Interviewer: What surface does this minibinder cover on its target, the transcription termination/antitermination factor NusG from Skunavirus?

The target sequence is: MSEKWYVIKVGEEVKKTHYLTDNFVVRKHYDYFDKRIADSENIIILTTPSKEIAESTKRALDEQLRKQSY

The 89-residue starting binder is: MSEKEKRKKKYDKILYKYAKKILKTSDPKELYELTRKAAEEVLKYETNPDLILKSFVEQYIKASGGKYSKKELQMAYFVFYVILSDLLD

Here is the predicted structure of the unmutated complex.
């Protein structure tokens, strides 16, 4: 089975758990999960078969936010 | 009862127990801690994330008596998914 990886923009309520302090996270797709995420405040912004592409995209997005906050 | 059914009965009971506690908390840090404990305990009996995630939703709804907020279920589900994915990594 081919893998799918997500870059997810983390919703503000989830950040209050202090477990997910990042603005973006990389997570693996599970078949049951897709239905629930599509209806939530956490936004899938990238889907890719490559974990490496997902991780490099997260790093780029984090850097973009860091530059904007100056 | 098959061994697979015995394992499902065990982790369904675990998920029900934690879902009742999760439904009572308004503290996001407590939500995380309860969800993490639930995932760690369930993984002793099942490793297929599709089965675990499905059972979590079912037991959450059952524990709520059908009186759940969609938004609260989505938040609990997402936190559970993120933790489960980390533990299976």
């Amino acid at each position: 089975m081919s893998e799918k990886w997500y870059v997810i923009k983390v919703g503000e309520e989830v950040k209050k758990t202090h477990y997910l302090t990042d603005n973006f996270v990389v997570r693996k797709h599970y078949d049951y999960f897709d239905k629930r995420i599509a209806d939530s405040e956490n936004i899938i912004i990238l889907t890719t078969p490559s974990k490496e592409i997902a991780e490099s995209t997260k790093r780029a997005l984090d850097e973009q936010l860091r530059k904007q906050s100056y | 009862m098959s061994e697979k059914e015995k394992r499902k009965k065990k982790y369904d009971k675990i998920l029900y127990k934690y879902a009742k506690k999760i439904l009572k908390t308004s503290d996001p840090k407590e939500l995380y801690e309860l969800t993490r404990k639930a995932a760690e305990e369930v993984l002793k009996y099942e490793t297929n994330p599709d089965l675990i995630l499905k059972s979590f939703v079912e037991q959450y709804i059952k524990a709520s008596g059908g009186k759940y907020s969609k938004k609260e279920l989505q938040m609990a589900y997402f936190v559970f998914y993120v933790i489960l994915s980390d533990l299976l990594d």

Designer: It covers a patch of helix, strand and loop. Binder helix 2 meets target K16 to Y19, and helix 3 lies against the target's loop tyrosines Y30 and Y32. Helix 4 reaches nonpolar target residues such as I8, V14 and L20, with charged groups nearby. All structures and binding effects discussed here are predicted by computation, not measured in a laboratory.

Interviewer: Each trial is compared with the template, the best design so far. What does K54A+V82A do to the starting binder?

Designer: It makes a far poorer predicted binder. Binder K54 in helix 3 rests against target Y32, and V82 in helix 4 against target L20 and R27. With both cut to alanine, no reliable binding pose emerges. Lost packing is a plausible cause, but neither mutation is tested alone.

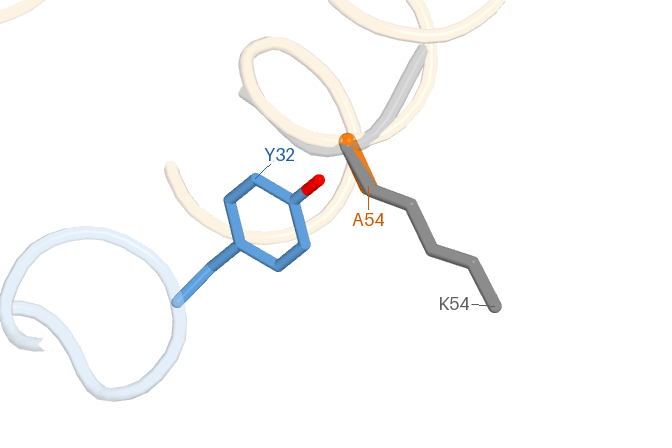
K54A overlaid on the template's pose beside target Y32, with the old side chain gray, the new one orange and target residues blue. Each close-up shows one of several predicted models, with close polar atoms joined by dashes; the text goes by what most predictions agree on, which may be fewer bonds.

Interviewer: What about F78W, in helix 4?

Designer: It is predicted to be strongly deleterious. Binder F78 sits among target I8, V14, I37 and N42, a largely nonpolar site suited to a phenyl ring. The variant cannot be placed with confidence, perhaps because tryptophan's double ring is too bulky.

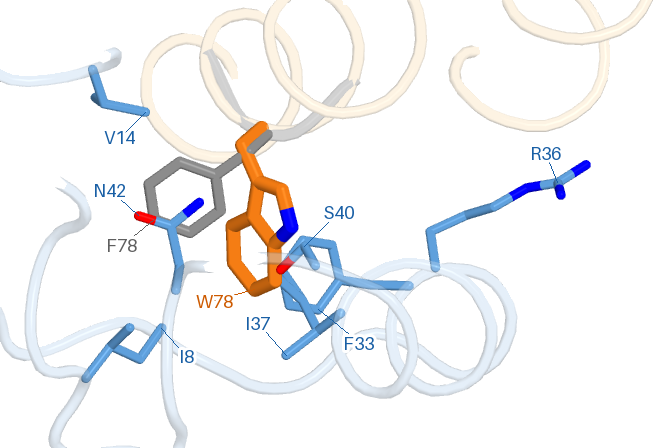
F78W overlaid on the template's pose, with target I8, V14, I37 and N42.

Interviewer: And P49Q+M75Y?

Designer: The pair is computed to be highly unfavorable. Binder P49 in helix 3 touches target Y30, while M75 in helix 4 meets target E13 and V14. A compact ring becomes a polar chain and a flexible chain becomes a bulky ring. Either could spoil the fit, and the new pose is uncertain.

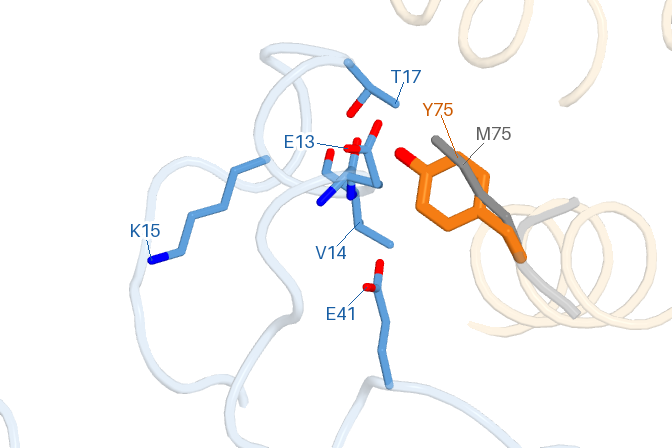
M75Y overlaid on the template's pose near target E13 and V14.

Interviewer: How does D86L, late in helix 4, fare?

Designer: It is a poorer predicted binder. Binder D86 forms a salt bridge with target R27, which uncharged leucine cannot do. That loss may matter in this template, though there is no dependable pose to inspect.

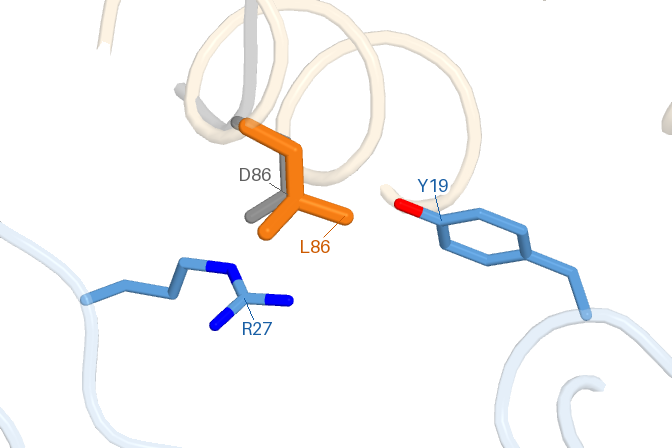
D86L with target Y19 and R27.

Interviewer: What happens with D50N+D86S?

Designer: That is predicted to be strongly deleterious. Binder D50, in helix 3, hydrogen-bonds to the backbone of target D31 and Y32, despite lying near D31's negative charge. Asparagine would remove that repulsion but could alter the bonds, while serine gives up the salt bridge to target R27. The binding mode is unresolved, and the two effects cannot be separated.

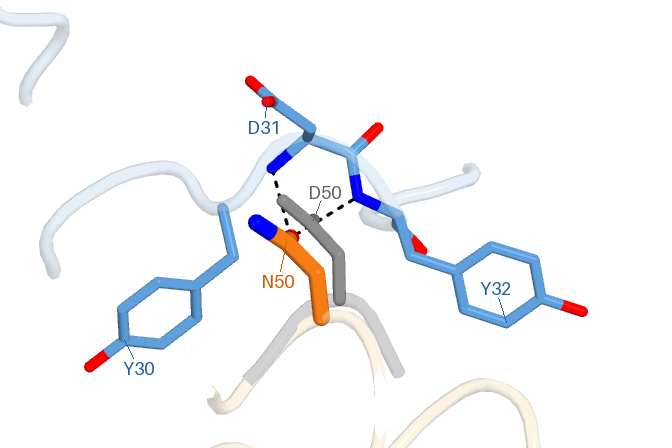
D50N with target Y30, D31 and Y32.

Interviewer: What does R36Y do in helix 2?

Designer: It is computed to be unfavorable. Binder R36 has no consistent contact with the target, and the tyrosine variant has no reliable placement, so the contacts do not explain this result.

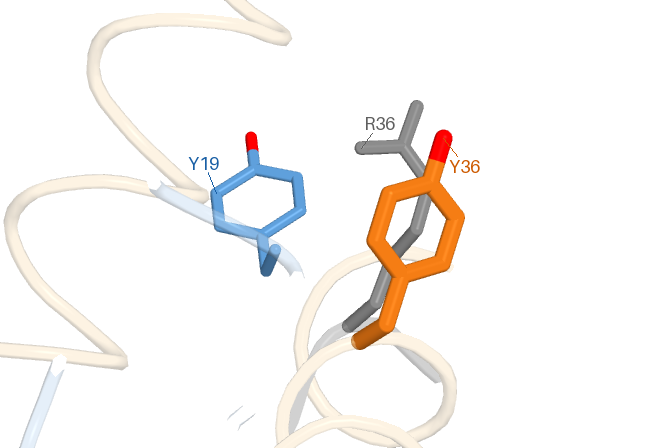
Binder R36Y with target Y19.

Interviewer: And D50R?

Designer: The result is a much poorer predicted binder, with an uncertain pose. A positive charge near target D31 looks attractive, but arginine is long and cannot accept hydrogen bonds as aspartate does. The fit against the target backbone may matter more than the neighboring charge.

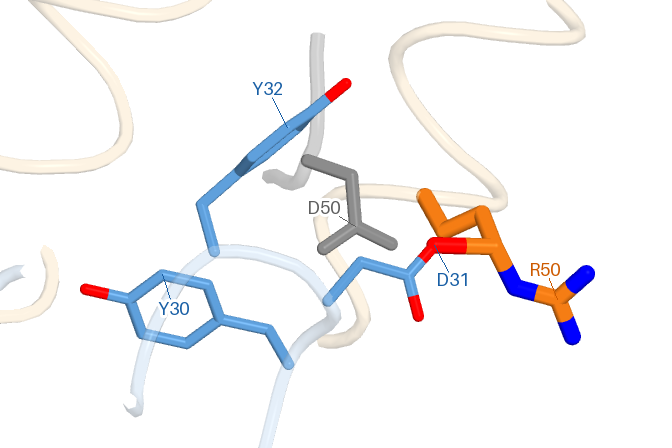
D50R beside target Y30, D31 and Y32.

Interviewer: How about K29M, in helix 2?

Designer: It is computed to be very unfavorable. Binder K29 lies against target H18. Methionine keeps a long, flexible chain but drops the charge, and no convincing complex emerges. The charged tip may contribute something that this contact does not reveal.

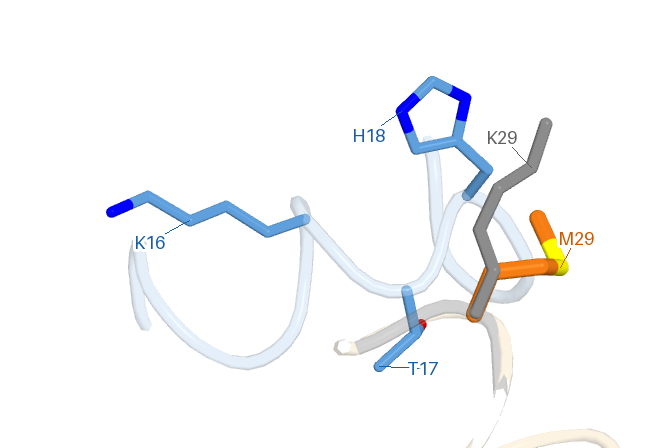
K29M overlaid on the template's pose, with target K16, T17 and H18.

Interviewer: What does K29L do at the same position?

Designer: It too is predicted to be strongly deleterious. Leucine offers target H18 a branched nonpolar chain, and again the binder's placement is doubtful. Both results suggest that hydrophobic bulk cannot stand in for this lysine.

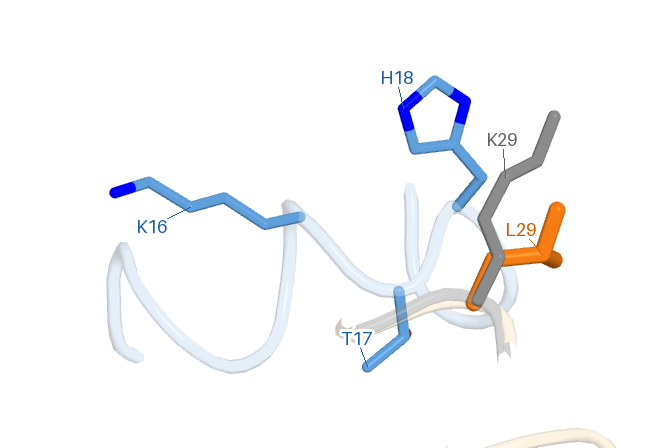
K29L overlaid on the template's pose near target K16, T17 and H18.

Interviewer: What comes of F78Y+D86V?

Designer: A far poorer predicted binder. Tyrosine adds a hydroxyl to the ring that sits by target I8, V14 and I37, and valine removes the charge paired with target R27. Burying a hydroxyl can be costly, but with two mutations and no trustworthy pose, that is only a possibility.

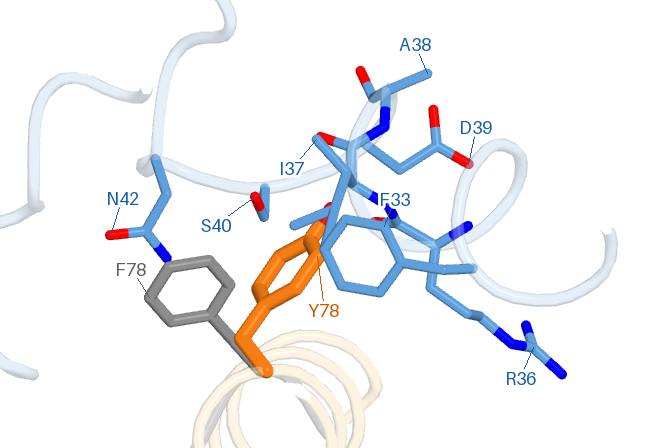
F78Y overlaid on the template's pose, with target F33, I37 and N42.

Interviewer: What about Y77F, in helix 4?

Designer: It is predicted to be strongly beneficial, and becomes the template. Binder Y77 hydrogen-bonds to the backbone of target Y32 and F33 and leans on target Y32 and R36. Phenylalanine gives up those bonds but packs against all three residues. Elsewhere, binder P28 gains target H18 and Y19, and binder L31 gains target H18.

Removing the hydroxyl may let the binder settle more comfortably. Binder F78 loses target V14, and D86 loses its salt bridge to target R27, so that bridge appears dispensable here.

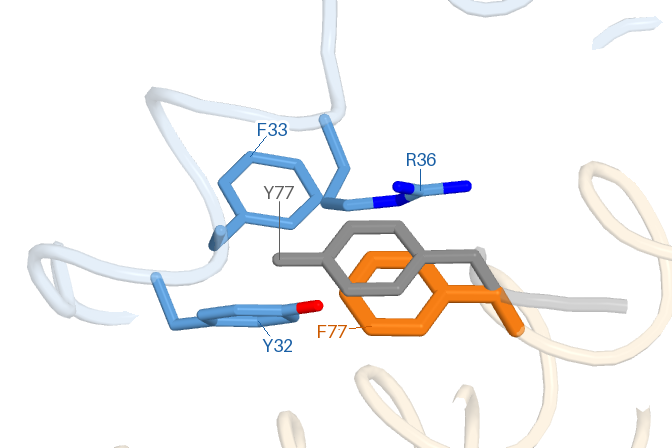
Y77F with target Y32, F33 and R36.

Interviewer: On that template, what does L53K do in helix 3?

Designer: It is computed to be highly unfavorable. Binder L53 touches target Y30 and Y32, whereas lysine keeps only Y32. Binder F77 and F78 also lose target F33, and binder S85 loses a hydrogen bond to target Y30, although binder D50 now touches that tyrosine. A branched nonpolar chain probably fits these rings better than a charged one.

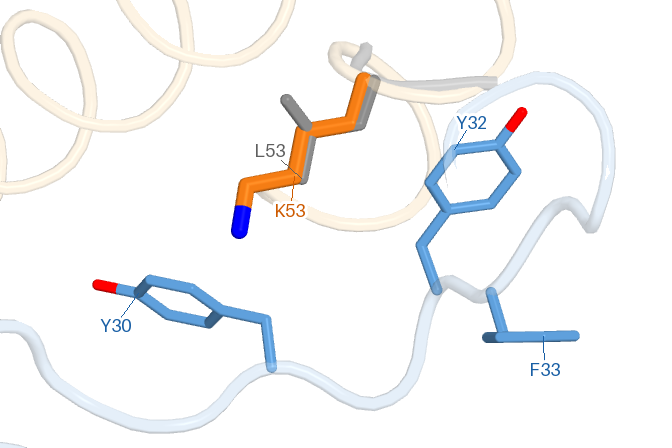
L53K with target Y30, Y32 and F33.

Interviewer: And F77M?

Designer: It is predicted to be about neutral, so the template keeps F77. Methionine holds on to target F33 and R36 but loses target Y32. Among other shifts, binder F78 loses target V10 and binder D50 gains target Y30. This suggests that nonpolar packing matters more at position 77 than an aromatic ring.

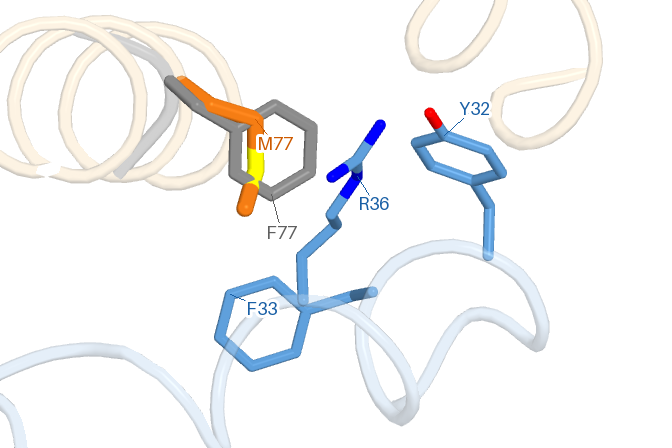
F77M beside target Y32, F33 and R36.

Interviewer: How does E72Q+F78Y, both in helix 4, turn out?

Designer: It is a much poorer predicted binder, without a credible pose. Binder E72 has no persistent target contact, while F78 in this template is surrounded by target I8, V10, L20, F33 and N42. Both trials containing F78Y fare badly, which casts suspicion on the hydroxyl, but neither isolates it.

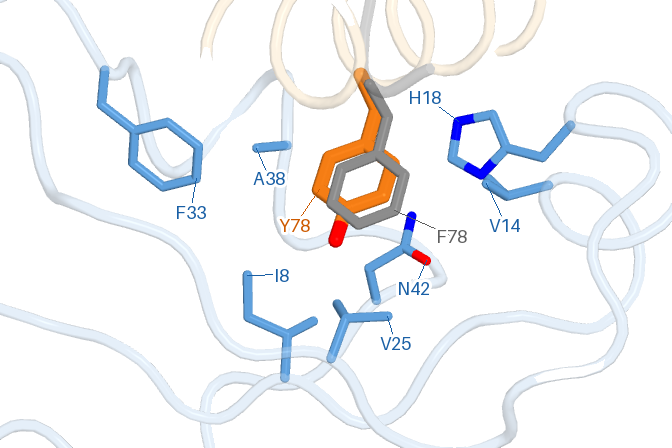
F78Y with target I8, V14, F33 and N42.

Interviewer: What about L31K, in helix 2?

Designer: It is computed to be favorable and joins Y77F in the template. Leucine and lysine both touch target H18, and lysine's carbon chain can pack while its charge stays in water. The gains are distant: binder K71 forms a salt bridge with target E41, and binder Q74 hydrogen-bonds to the backbone of target D39 and touches target S40. A small repositioning may be responsible, as the local contact does not explain the result.

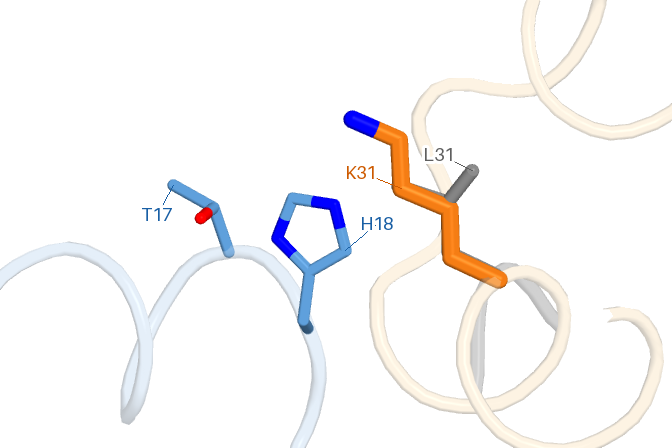
L31K with target T17 and H18.

Interviewer: What does V79L+Y81N do in helix 4?

Designer: It gives a better predicted binder, and both mutations are carried forward. Binder V79 touches target H18, and the longer leucine also reaches target L20. Binder Y81 lies against target R27, Y30 and F33 and hydrogen-bonds to the backbone of target K28, whereas asparagine keeps only R27.

Binder Y32, I61 and L73 gain target Y19, R36 and I37, respectively, while binder Q74 loses its recent contacts and F77 loses target F33. The new packing may outweigh those losses, but neither mutation can take the credit alone.

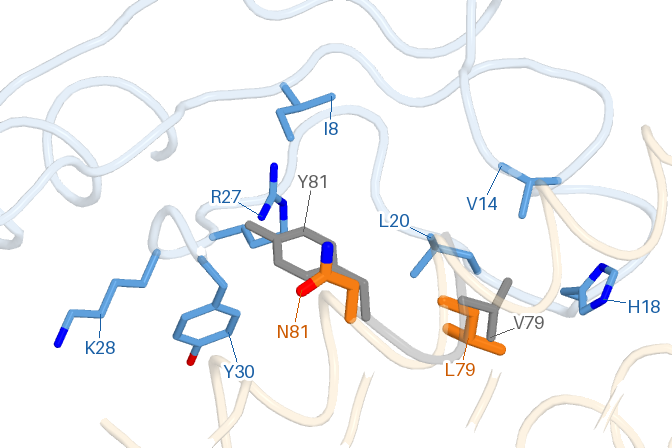
V79L+Y81N with target H18, L20, R27, K28 and Y30.

Interviewer: And F78L on this template?

Designer: It is predicted to be deleterious. Binder F78 now contacts target I8, V14, L20 and N42, while leucine meets only target L20 and V25. Binder D50 also rearranges, trading its bond to the target D31 backbone for interactions with target K28 and Y30. Leucine is nonpolar but probably fills the site less well.

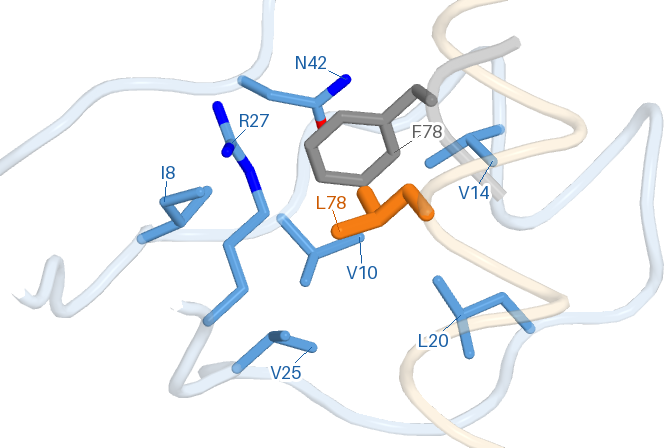
F78L with target I8, V14, L20, V25 and N42.

Interviewer: How does E72R+F77D fare?

Designer: It is computed to be very unfavorable. Binder E72 only grazes target H18, and arginine finds no lasting partner. Binder F77 rests on target Y32 and I37, but aspartate keeps only I37, and binder N81 loses target R27. New hydrogen bonds from binder K31 and Q74 to the target backbone do not compensate. A charge in a nonpolar packing position is the likely problem, though E72R may contribute.

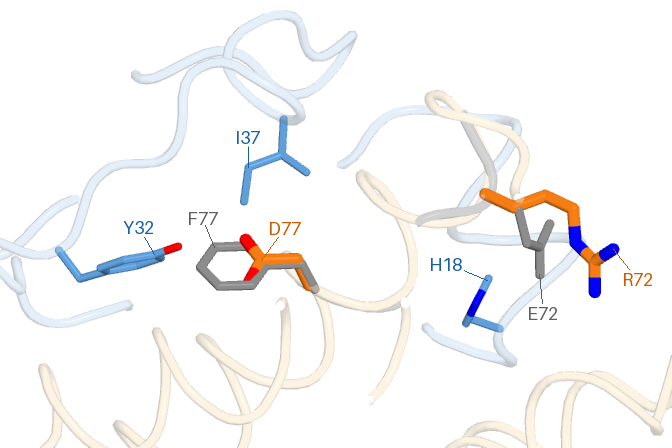
E72R+F77D with target H18, Y32 and I37.

Interviewer: Which design is best overall?

Designer: The one carrying L31K+Y77F+V79L+Y81N. It is a far better predicted binder than the start, with a confidently modelled interface.

Its sequence is: MSEKEKRKKKYDKILYKYAKKILKTSDPKEKYELTRKAAEEVLKYETNPDLILKSFVEQYIKASGGKYSKKELQMAFFLFNVILSDLLD

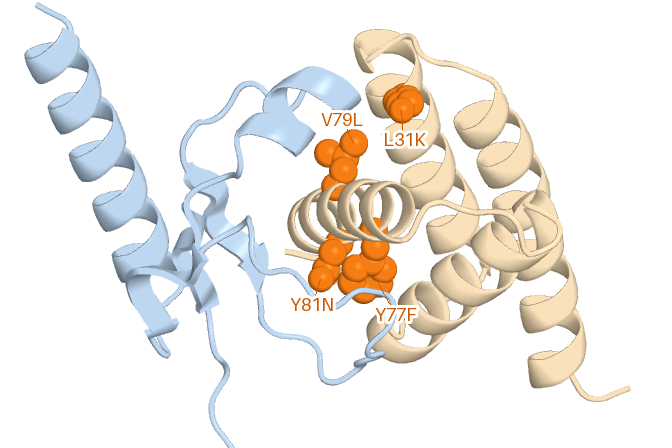
The whole final complex, with the target pale blue, the binder pale orange and side chains that differ from the start as orange spheres.

Interviewer: So what does this target want from a binder?

Designer: The predictions favor a nonpolar center on helix 4. Binder position 78 prefers phenylalanine, set against target I8, V14, L20 and N42. Position 77 takes phenylalanine or methionine over tyrosine. L79, reaching target H18 and L20, is favored together with the small, polar N81.

In helix 3, they favor leucine at 53 against target Y30 and Y32, and aspartate at 50 to bond with that loop's backbone. In helix 2, they favor lysines at 29 and 31, beside target Y19 and H18.

They argue against a larger or smaller side chain at binder position 78, arginine at 50, lysine at 53, and methionine or leucine at 29. On the weaker evidence of paired mutations, they also discourage a hydroxyl at 78, a negative charge at 77, and trimming both 54 and 82 to alanine.